# Antibody Fv against a heavy-metal-associated domain

The target was a heavy-metal-associated domain-containing protein from Flavobacterium.

Target sequence: MIEIFRTNISKTTDARNMVLSLMSLYPTGKITFDLEDCDKVLRVETLRLKPDAIISLMQASGFACEILS

Starting Fv, numbered sequentially along each chain: VH: QVQLQESGPGLVKPSETLSLTCTVSGGFSLSSRYTLGWIRQPPGKGLEWIGSISILGSTAYNPSLKSRVTISVDTSKNQFSLKMNSMTAADTAVYYCARFQYYVTDPSRLDVDPHIEYWGQGTLVTVSS VL: QSALTQPPSVSGAPGQRVAISCTGSSANIGAGNFVHWYQQLPRTAPKLLIYGNNKRASGVPDRFSGSQSGTSASLVITGLQPEDEADYFCQSNDHSTDSLVFGTGTKVTVL

Structure prediction before any mutation:
């Protein structure tokens, strides 16, 4: 299952820290941040993806996160 | 320097449960978030991933083993455990714990895909009556 | 669960070039997932050699290189040396099943 999110992460260090947190949620997931994209895209691919869990984790860390449709 | 050490019995009877522990030491940071995995290698054969666990307790398992495998974490002891039920002779192998890593392909684009940075020395588990 | 296919063995004389293929499917390498390589010396644990298709792990000599194309990957050893005699395993991921997938392994023999 693949989901794509719009975020407001602009710093590489913030993206690196969020990757560690997302890996703790999805230890075998594929996680990509594209900070050059105008939407600061987060892409997650894993078998049991739960978009609300990702959104909640991002928001708890102080970042905007919504499904990009 | 990160070190991984497997411990547990070297001999298990058929139909019984294997219980192994991996202790993580060296180069350790209390704030570190990491994922550990268990891999096995039958004598003279290839590598098989058993499953993985994050320090938050999130798990992923090899689909062919999932029905009889449980991986758990005790963060207070820096220990991860493997339990595998219903052992048979086909389960005789060297069992490794391993720590996963990620890498960044570009400062503006982070691609993360699991690979194994650190391996334990391995422990031989023999299933015999 | 399907393994990545590798030749069982390859051999070369000292100084020669050897290549090890790693063939996957559309579910793993063909899905754009990275390929990693491990070296296992006799009676030792594997160690990371190449990650992210073509990045050398710390301390790995530049005679080791990796590449990926389509559903396949390759590990190349140039300037083969006696200490390169080992088993080599590729690994990729299938994120639709949250699985790590290893190759069948290749024994490199130095003649």
């Amino acid at each position: 299952m693949i989901e794509i999110f719009r975020t407001n992460i602009s710093k590489t260090t913030d993206a690196r820290n969020m990757v560690l947190s997302l890996m703790s949620l999805y230890p075998t997931g594929k996680i990509t941040f594209d900070l050059e994209d105008c939407d600061k895209v987060l892409r997650v691919e894993t078998l049991r993806l739960k978009p609300d869990a990702i959104i909640s984790l991002m928001q708890a860390s102080g970042f905007a996160c919504e499904i990009l449709s | 320097q990160v070190q991984l050490q497997e411990s547990g019995p070297g001999l298990v009877k058929p139909s019984e449960t294997l219980s192994l522990t991996c202790t993580v030491s060296g180069g350790f940071s209390l704030s570190s978030r990491y994922t550990l995995g268990w891999i096995r290698q039958p004598p003279g054969k290839g590598l098989e991933w058993i499953g993985s666990i994050s320090i938050l307790g999130s798990t992923a398992y090899n689909p062919s083993l999932k029905s009889r495998v449980t991986i758990s974490v005790d963060t207070s002891k820096n220990q991860f455990s493997l339990k595998m039920n219903s052992m048979t002779a086909a389960d005789t192998a060297v069992y490794y714990c391993a720590r996963f890593q990620y890498y960044v392909t570009d400062p503006s684009r982070l691609d993360v895909d699991p690979h194994i940075e650190y391996w334990g020395q391995g422990t031989l588990v023999t299933v015999s009556s | 669960q399907s393994a990545l296919t590798q030749p069982p063995s390859v051999s070369g004389a000292p100084g020669q070039r050897v290549a090890i293929s790693c063939t996957g499917s559309s579910a793993n390498i063909g899905a754009g997932n990275f390929v990693h390589w491990y070296q296992q010396l006799p009676r030792t644990a594997p160690k990371l050699l190449i990650y992210g298709n073509n990045k050398r792990a710390s301390g790995v000599p530049d005679r080791f290189s990796g590449s990926q194309s389509g559903t396949s990957a390759s590990l190349v050893i140039t300037g083969l040396q006696p200490e390169d005699e080992a088993d080599y395993f590729c690994q990729s991921n299938d994120h639709s099943t949250d699985s790590l997938v290893f190759g069948t392994g290749t024994k490199v023999t130095v003649l």

All structures here were predicted, and the binding outcomes were computed from them rather than measured.

## Contacts with the target's strands and loops

VH Ser32→Asn/Asp111→Pro was predicted to be strongly unfavorable for binding. VH Ser32 had no steady target contact, while VH Asp111 had hydrogen-bonded to target Thr32. The variant could not be placed reliably on the target. Proline lacks a polar side chain and restricts the backbone, which may have disturbed CDR-H3, but neither swap was tested alone.

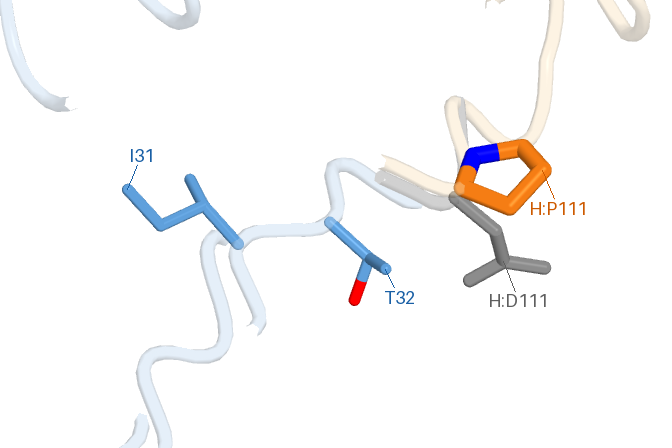
VH Asp111→Pro beside target Ile31 and Thr32, with the old side chain gray, the new one orange and target residues blue. These views use one predicted model apiece and draw its polar contacts as dashes; a bond that most other predictions lack is treated as absent in the text.

With VL Thr97→Ile, predicted affinity was neither raised nor lowered. Both side chains only grazed target Leu47, so the extra hydrophobic surface apparently found little to cover. Threonine stayed.

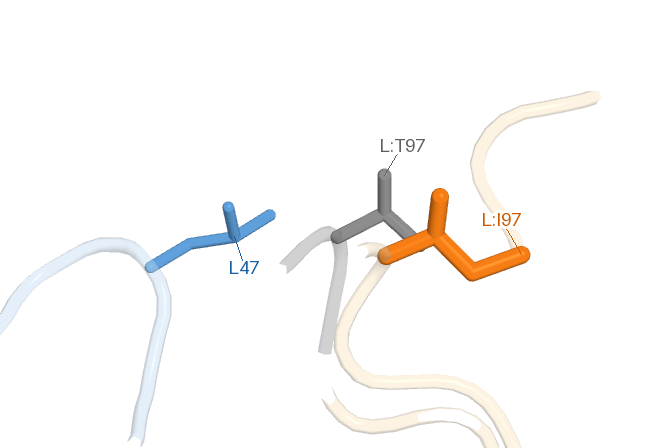
VL Thr97→Ile beside target Leu47.

VH Thr35→Gln made the modelled binder stick less tightly. Threonine had rested against target Pro27, and the glutamine variant gave no dependable binding geometry from which to read a cause. The starting Fv remained the working design.

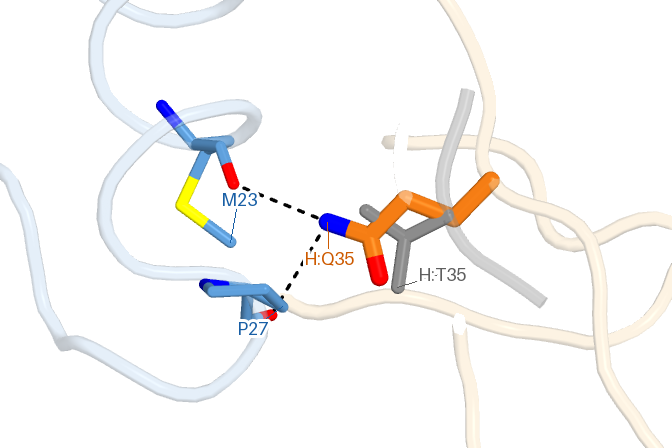
VH Thr35→Gln with target Met23 and Pro27.

## The target helix and the loop that follows it

Introduced into the working design, VH Leu56→Ile produced a predicted gain in binding and was kept. Both isomers lay against target Ser24. Elsewhere, VH Leu110 reached target Leu35, while VH Arg109 and Pro114 lost their packing. Branching nearer the backbone may have seated CDR-H2 better, though the contacts offered no clear explanation.

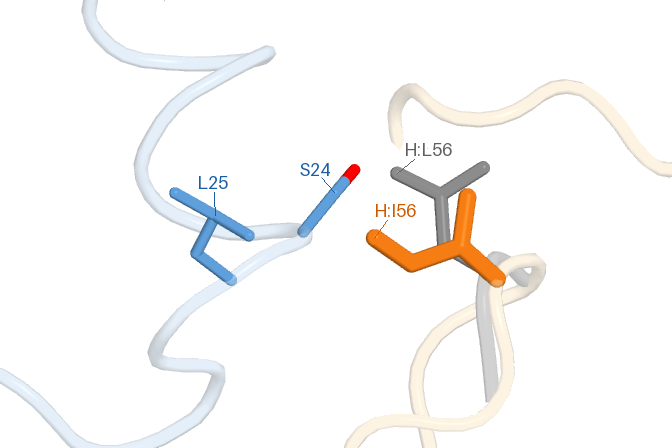
VH Leu56→Ile with target Ser24 and Leu25.

Predicted binding after VH Pro107→Gly improved, and the swap was carried forward. Proline had packed against target Thr12 and made a backbone hydrogen bond to it, whereas glycine only brushed it. However, VH Arg109 gained packing with target Asp34 and a salt bridge to target Glu36, and VH Asp111 settled against target Thr32. A more flexible turn may have let CDR-H3 adjust to the strand, although other contacts were lost, including that of VH Thr35 with target Pro27.

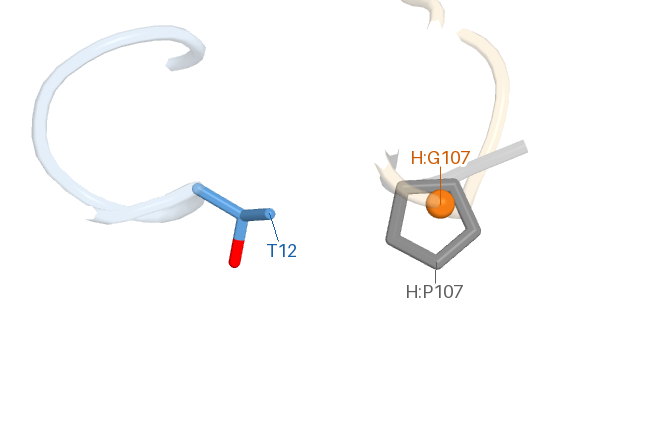
VH Pro107→Gly beside target Thr12.

VH Thr35→Gln/VL Asn93→Thr was favorable for computed binding, and both swaps joined the working design. VH Thr35 had by then only skimmed target Met23 and Pro27. The longer glutamine packed against that proline and hydrogen-bonded to its backbone. VL Thr93 lightly touched target Thr28, where asparagine had made no steady contact. VH Pro114 gained target Met23, and VH Arg109 lost its new contacts. Since the same glutamine had hurt earlier, its value probably depended on the VL swap or on the swaps adopted in between.

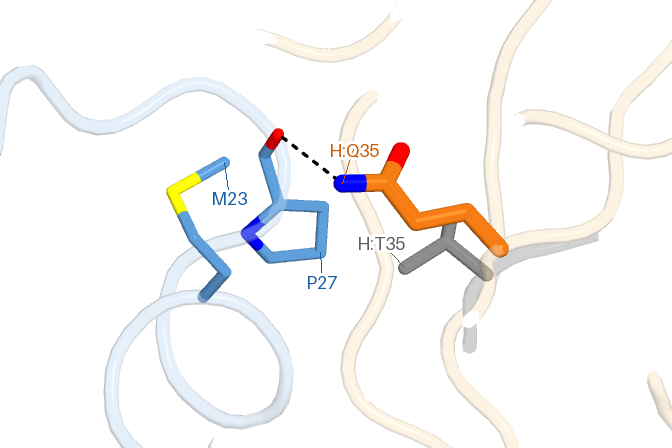
VH Thr35→Gln with target Met23 and Pro27.

VH Arg33→Lys left predicted affinity about level with the working design and was not adopted. Arginine had lain against target Leu20, which the shorter lysine scarcely reached, suggesting that this contact contributed little.

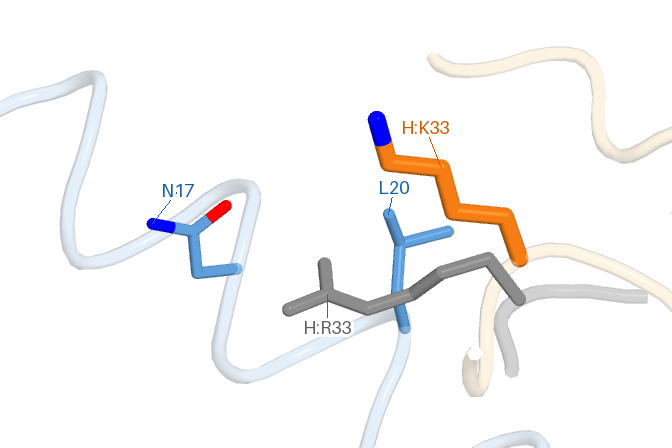
VH Arg33→Lys with target Asn17 and Leu20.

Put simply, VH Ser54→Asp/Val112→Tyr made the binder stick far less tightly in the prediction, and it was dropped. Aspartate lost serine's packing against target Ser24 and its hydrogen bond to that backbone. Valine had fitted against target Val19, Met23 and Ile31. Tyrosine kept the first two and made hydrogen bonds to the target backbone, but the pose shifted, separating VH Gln35 from target Pro27 and VH Trp49 from target Thr28. The large ring, the new charge or both could have been responsible.

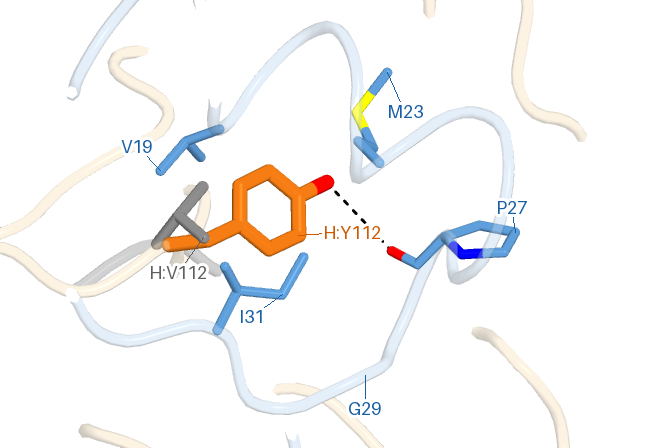
VH Val112→Tyr with target Val19, Met23, Pro27, Gly29 and Ile31.

## The VL loops and the VH core of the interface

In the working design, VL Gly32→Leu/Ser96→Thr produced a predicted loss in binding and was discarded. Before and after, VL position 32 only grazed target Lys30, and VL position 96 only grazed target Leu47. The contacts did not explain the loss.

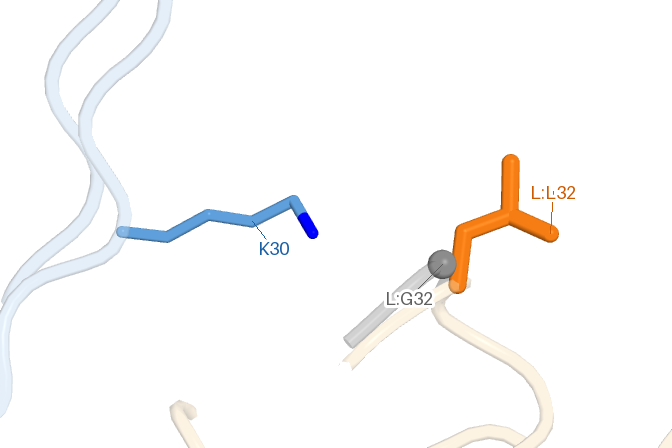
VL Gly32→Leu beside target Lys30.

Modelled binding after VH Tyr102→Leu/Leu110→Val was greatly reduced, so the working design stood. VH Leu102 still met target Leu20 and Met23. VH Val110 kept target Ala15, Arg16 and the backbone hydrogen bond with target Phe33, but no longer packed against that phenylalanine. VH Gln35 and Trp49 again lost hold of target Pro27 and Thr28. Shrinking both side chains may have changed how the target sat, with neither swap's share isolated.

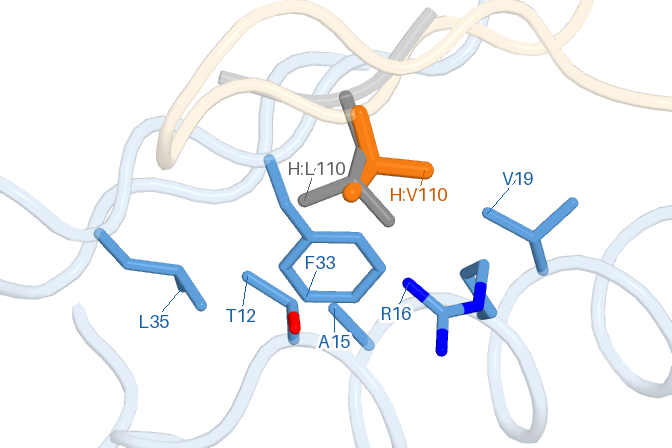
VH Leu110→Val with target Thr12, Ala15, Arg16, Val19, Phe33 and Leu35.

VH Ser54→Thr/VL Ser99→Asp was neutral for predicted binding and was not kept. Threonine retained a hydroxyl and the hydrogen bond to the backbone of target Ser24, and added packing against target Pro27. VL Asp99 lost serine's faint contact with target Thr28. Gains and losses elsewhere appeared to cancel.

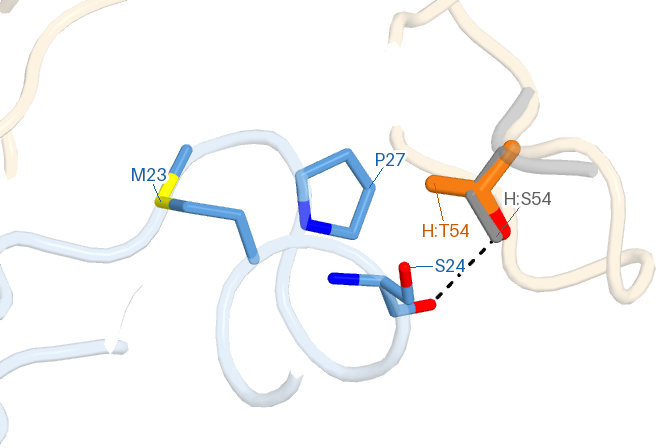
VH Ser54→Thr with target Met23, Ser24 and Pro27.

With VH Asp111→Ile, computed affinity was lowered relative to the working design, and aspartate stayed. Both residues packed against target Thr32, but VH Val104 lost target Val19. An isoleucine side chain cannot hydrogen-bond to threonine as aspartate had in the starting Fv, so a polar residue may have suited this site better.

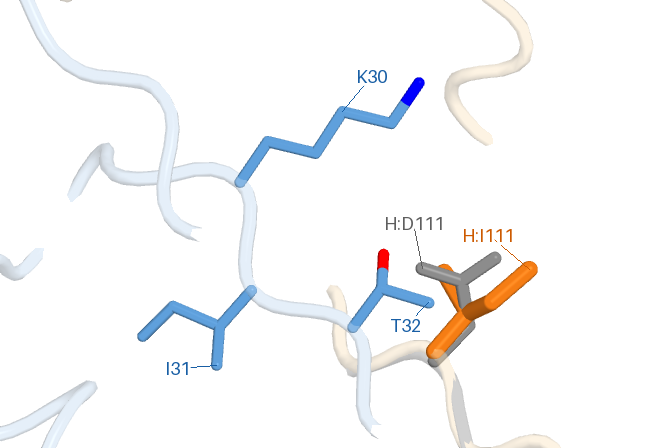
VH Asp111→Ile with target Lys30, Ile31 and Thr32.

VL Thr93→Asn/Ser99→Gly was predicted to make the binder stick less tightly and was set aside. Both positions remained in only marginal contact around target Thr28, while VH Pro114 lost target Met23. That contact had arrived with the variant that introduced VL Thr93, hinting that threonine helped position CDR-H3, though the glycine could also have mattered.

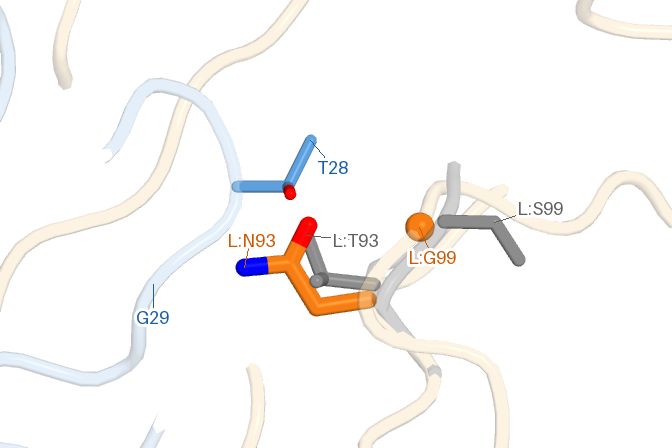
VL Thr93→Asn/Ser99→Gly with target Thr28 and Gly29.

## CDR-H3 and its neighbors along the helix

Introduced into the working design, VH Thr105→Gln/Arg109→Gln produced a large predicted loss in binding and was rejected. VH Gln105 lost the backbone hydrogen bond that threonine had made to target Arg16. VH Gln109 packed against target Asp34, which arginine had only brushed, but removed a positive charge near that acidic residue. VH Val104 and Val112 also lost hydrophobic contacts. Either swap could have unsettled the loop.

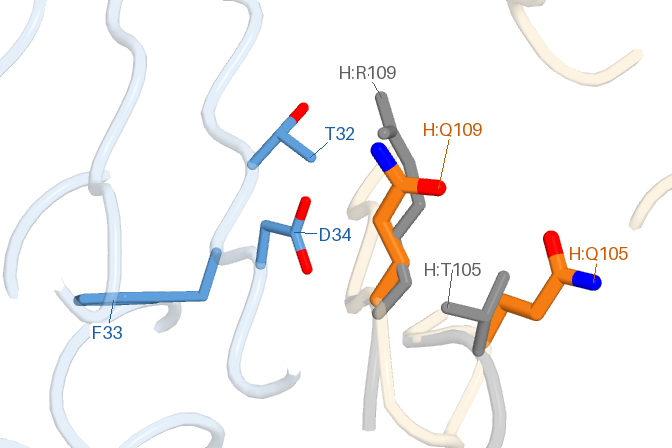
VH Thr105→Gln/Arg109→Gln with target Thr32, Phe33 and Asp34.

Expected binding after VH Tyr102→Trp was reduced, and tyrosine was retained. Tryptophan kept target Leu20 and Met23 and extended to target Ser24, but VH Pro114 lost its contact with the methionine. The larger ring may have gained surface at its neighbor's expense.

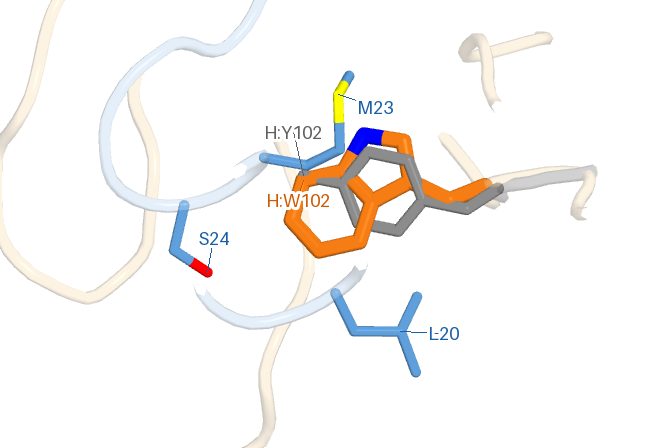
VH Tyr102→Trp with target Leu20, Met23 and Ser24.

VH Ile56→Val/Val104→Ile was neutral for modelled binding, leaving the working design unchanged. VH Val56 still lay against target Ser24. VH Ile104 kept target Arg16 but traded target Val19 for Leu20, so its contact moved along the helix without obviously growing.

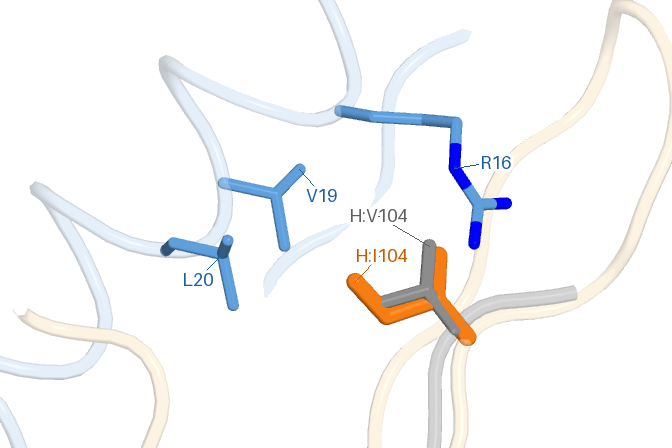
VH Val104→Ile with target Arg16, Val19 and Leu20.

With VH Val104→Ile/Leu110→Val, predicted affinity was raised, and both swaps were kept. This time VH Ile104 covered target Arg16, Val19 and Leu20 together, and its backbone hydrogen-bonded to the arginine. VH Val110 exchanged packing against target Phe33 for Val19 while preserving its backbone pairing with the strand. VH Asp111 regained its hydrogen bond to target Thr32, and VH Val112 lost target Ile31. Neither swap had brought a gain with a different partner, so the larger and smaller side chains may have complemented each other against the helix.

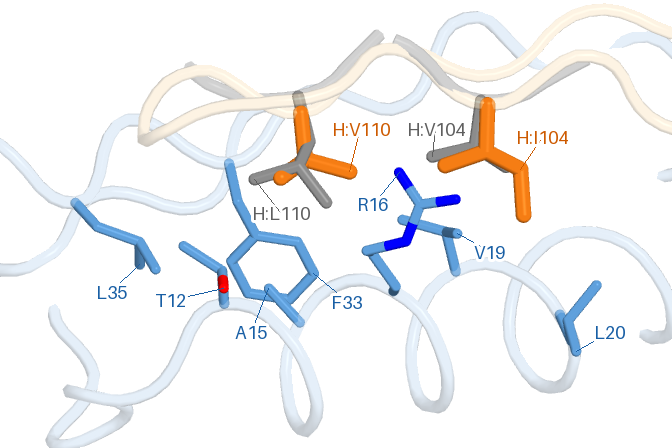
VH Val104→Ile/Leu110→Val with target Ala15, Arg16, Val19, Leu20 and Phe33 among the residues drawn.

Put simply, VH Ser32→Asn/Asp106→Asn made the modelled binder stick more tightly, and the pair was adopted. VH Asn32, like serine, only skimmed the helix near target Leu20 and Ser24. VH Asn106 packed against target Arg16 in place of aspartate's salt bridge. VH Gly107 gained a backbone hydrogen bond to target Thr12, while VH Val110 lost target Val19. Surface salt bridges often contribute little, and the neutral amide may have let the turn sit better, but neither swap could be credited alone.

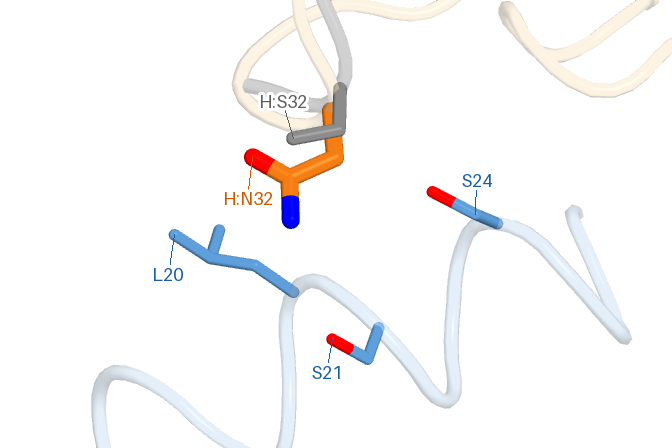
VH Ser32→Asn with target Leu20, Ser21 and Ser24.

## The whole interface

That variant was the best overall, with a confidently modelled interface and predicted binding far better than the start. It carried VH Ser32→Asn/Thr35→Gln/Leu56→Ile/Val104→Ile/Asp106→Asn/Pro107→Gly/Leu110→Val and VL Asn93→Thr.

Final sequence: VH: QVQLQESGPGLVKPSETLSLTCTVSGGFSLSNRYQLGWIRQPPGKGLEWIGSISIIGSTAYNPSLKSRVTISVDTSKNQFSLKMNSMTAADTAVYYCARFQYYITNGSRVDVDPHIEYWGQGTLVTVSS VL: QSALTQPPSVSGAPGQRVAISCTGSSANIGAGNFVHWYQQLPRTAPKLLIYGNNKRASGVPDRFSGSQSGTSASLVITGLQPEDEADYFCQSTDHSTDSLVFGTGTKVTVL

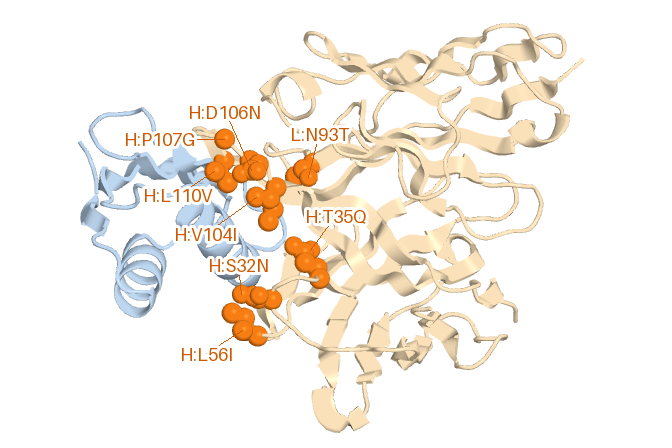
The final complex, with the target pale blue, the binder pale orange and side chains that differ from the start as orange spheres.

The predictions favored a CDR-H3 that laid closely sized hydrophobic side chains along the target helix from Ala15 to Met23: VH Tyr102, Ile104, Val110 and Val112. The same loop paired its backbone with target Phe33 and Leu35, and did best with glycine at VH 107 and a polar aspartate at VH 111 facing target Thr32.

Around target Ser24 to Thr28, they favored a small hydroxyl side chain at VH 54, isoleucine at VH 56, and VH Gln35 in company with VL Thr93, while VH Trp49 lay against target Thr28. VL Asn33, His95 and Asp98 held the patch formed by target Lys30 and Glu45 to Leu47, but were never varied.

The predictions disfavored tryptophan at VH 102 and isoleucine at VH 111. The largest losses came from paired swaps that put proline at VH 111, combined a charge at VH 54 with a large ring at VH 112, shrank VH 102 and 110 together, or replaced both VH Thr105 and Arg109. Modest changes of shape that preserved contact with both the helix and the Pro27–Thr28 loop of the target fared best.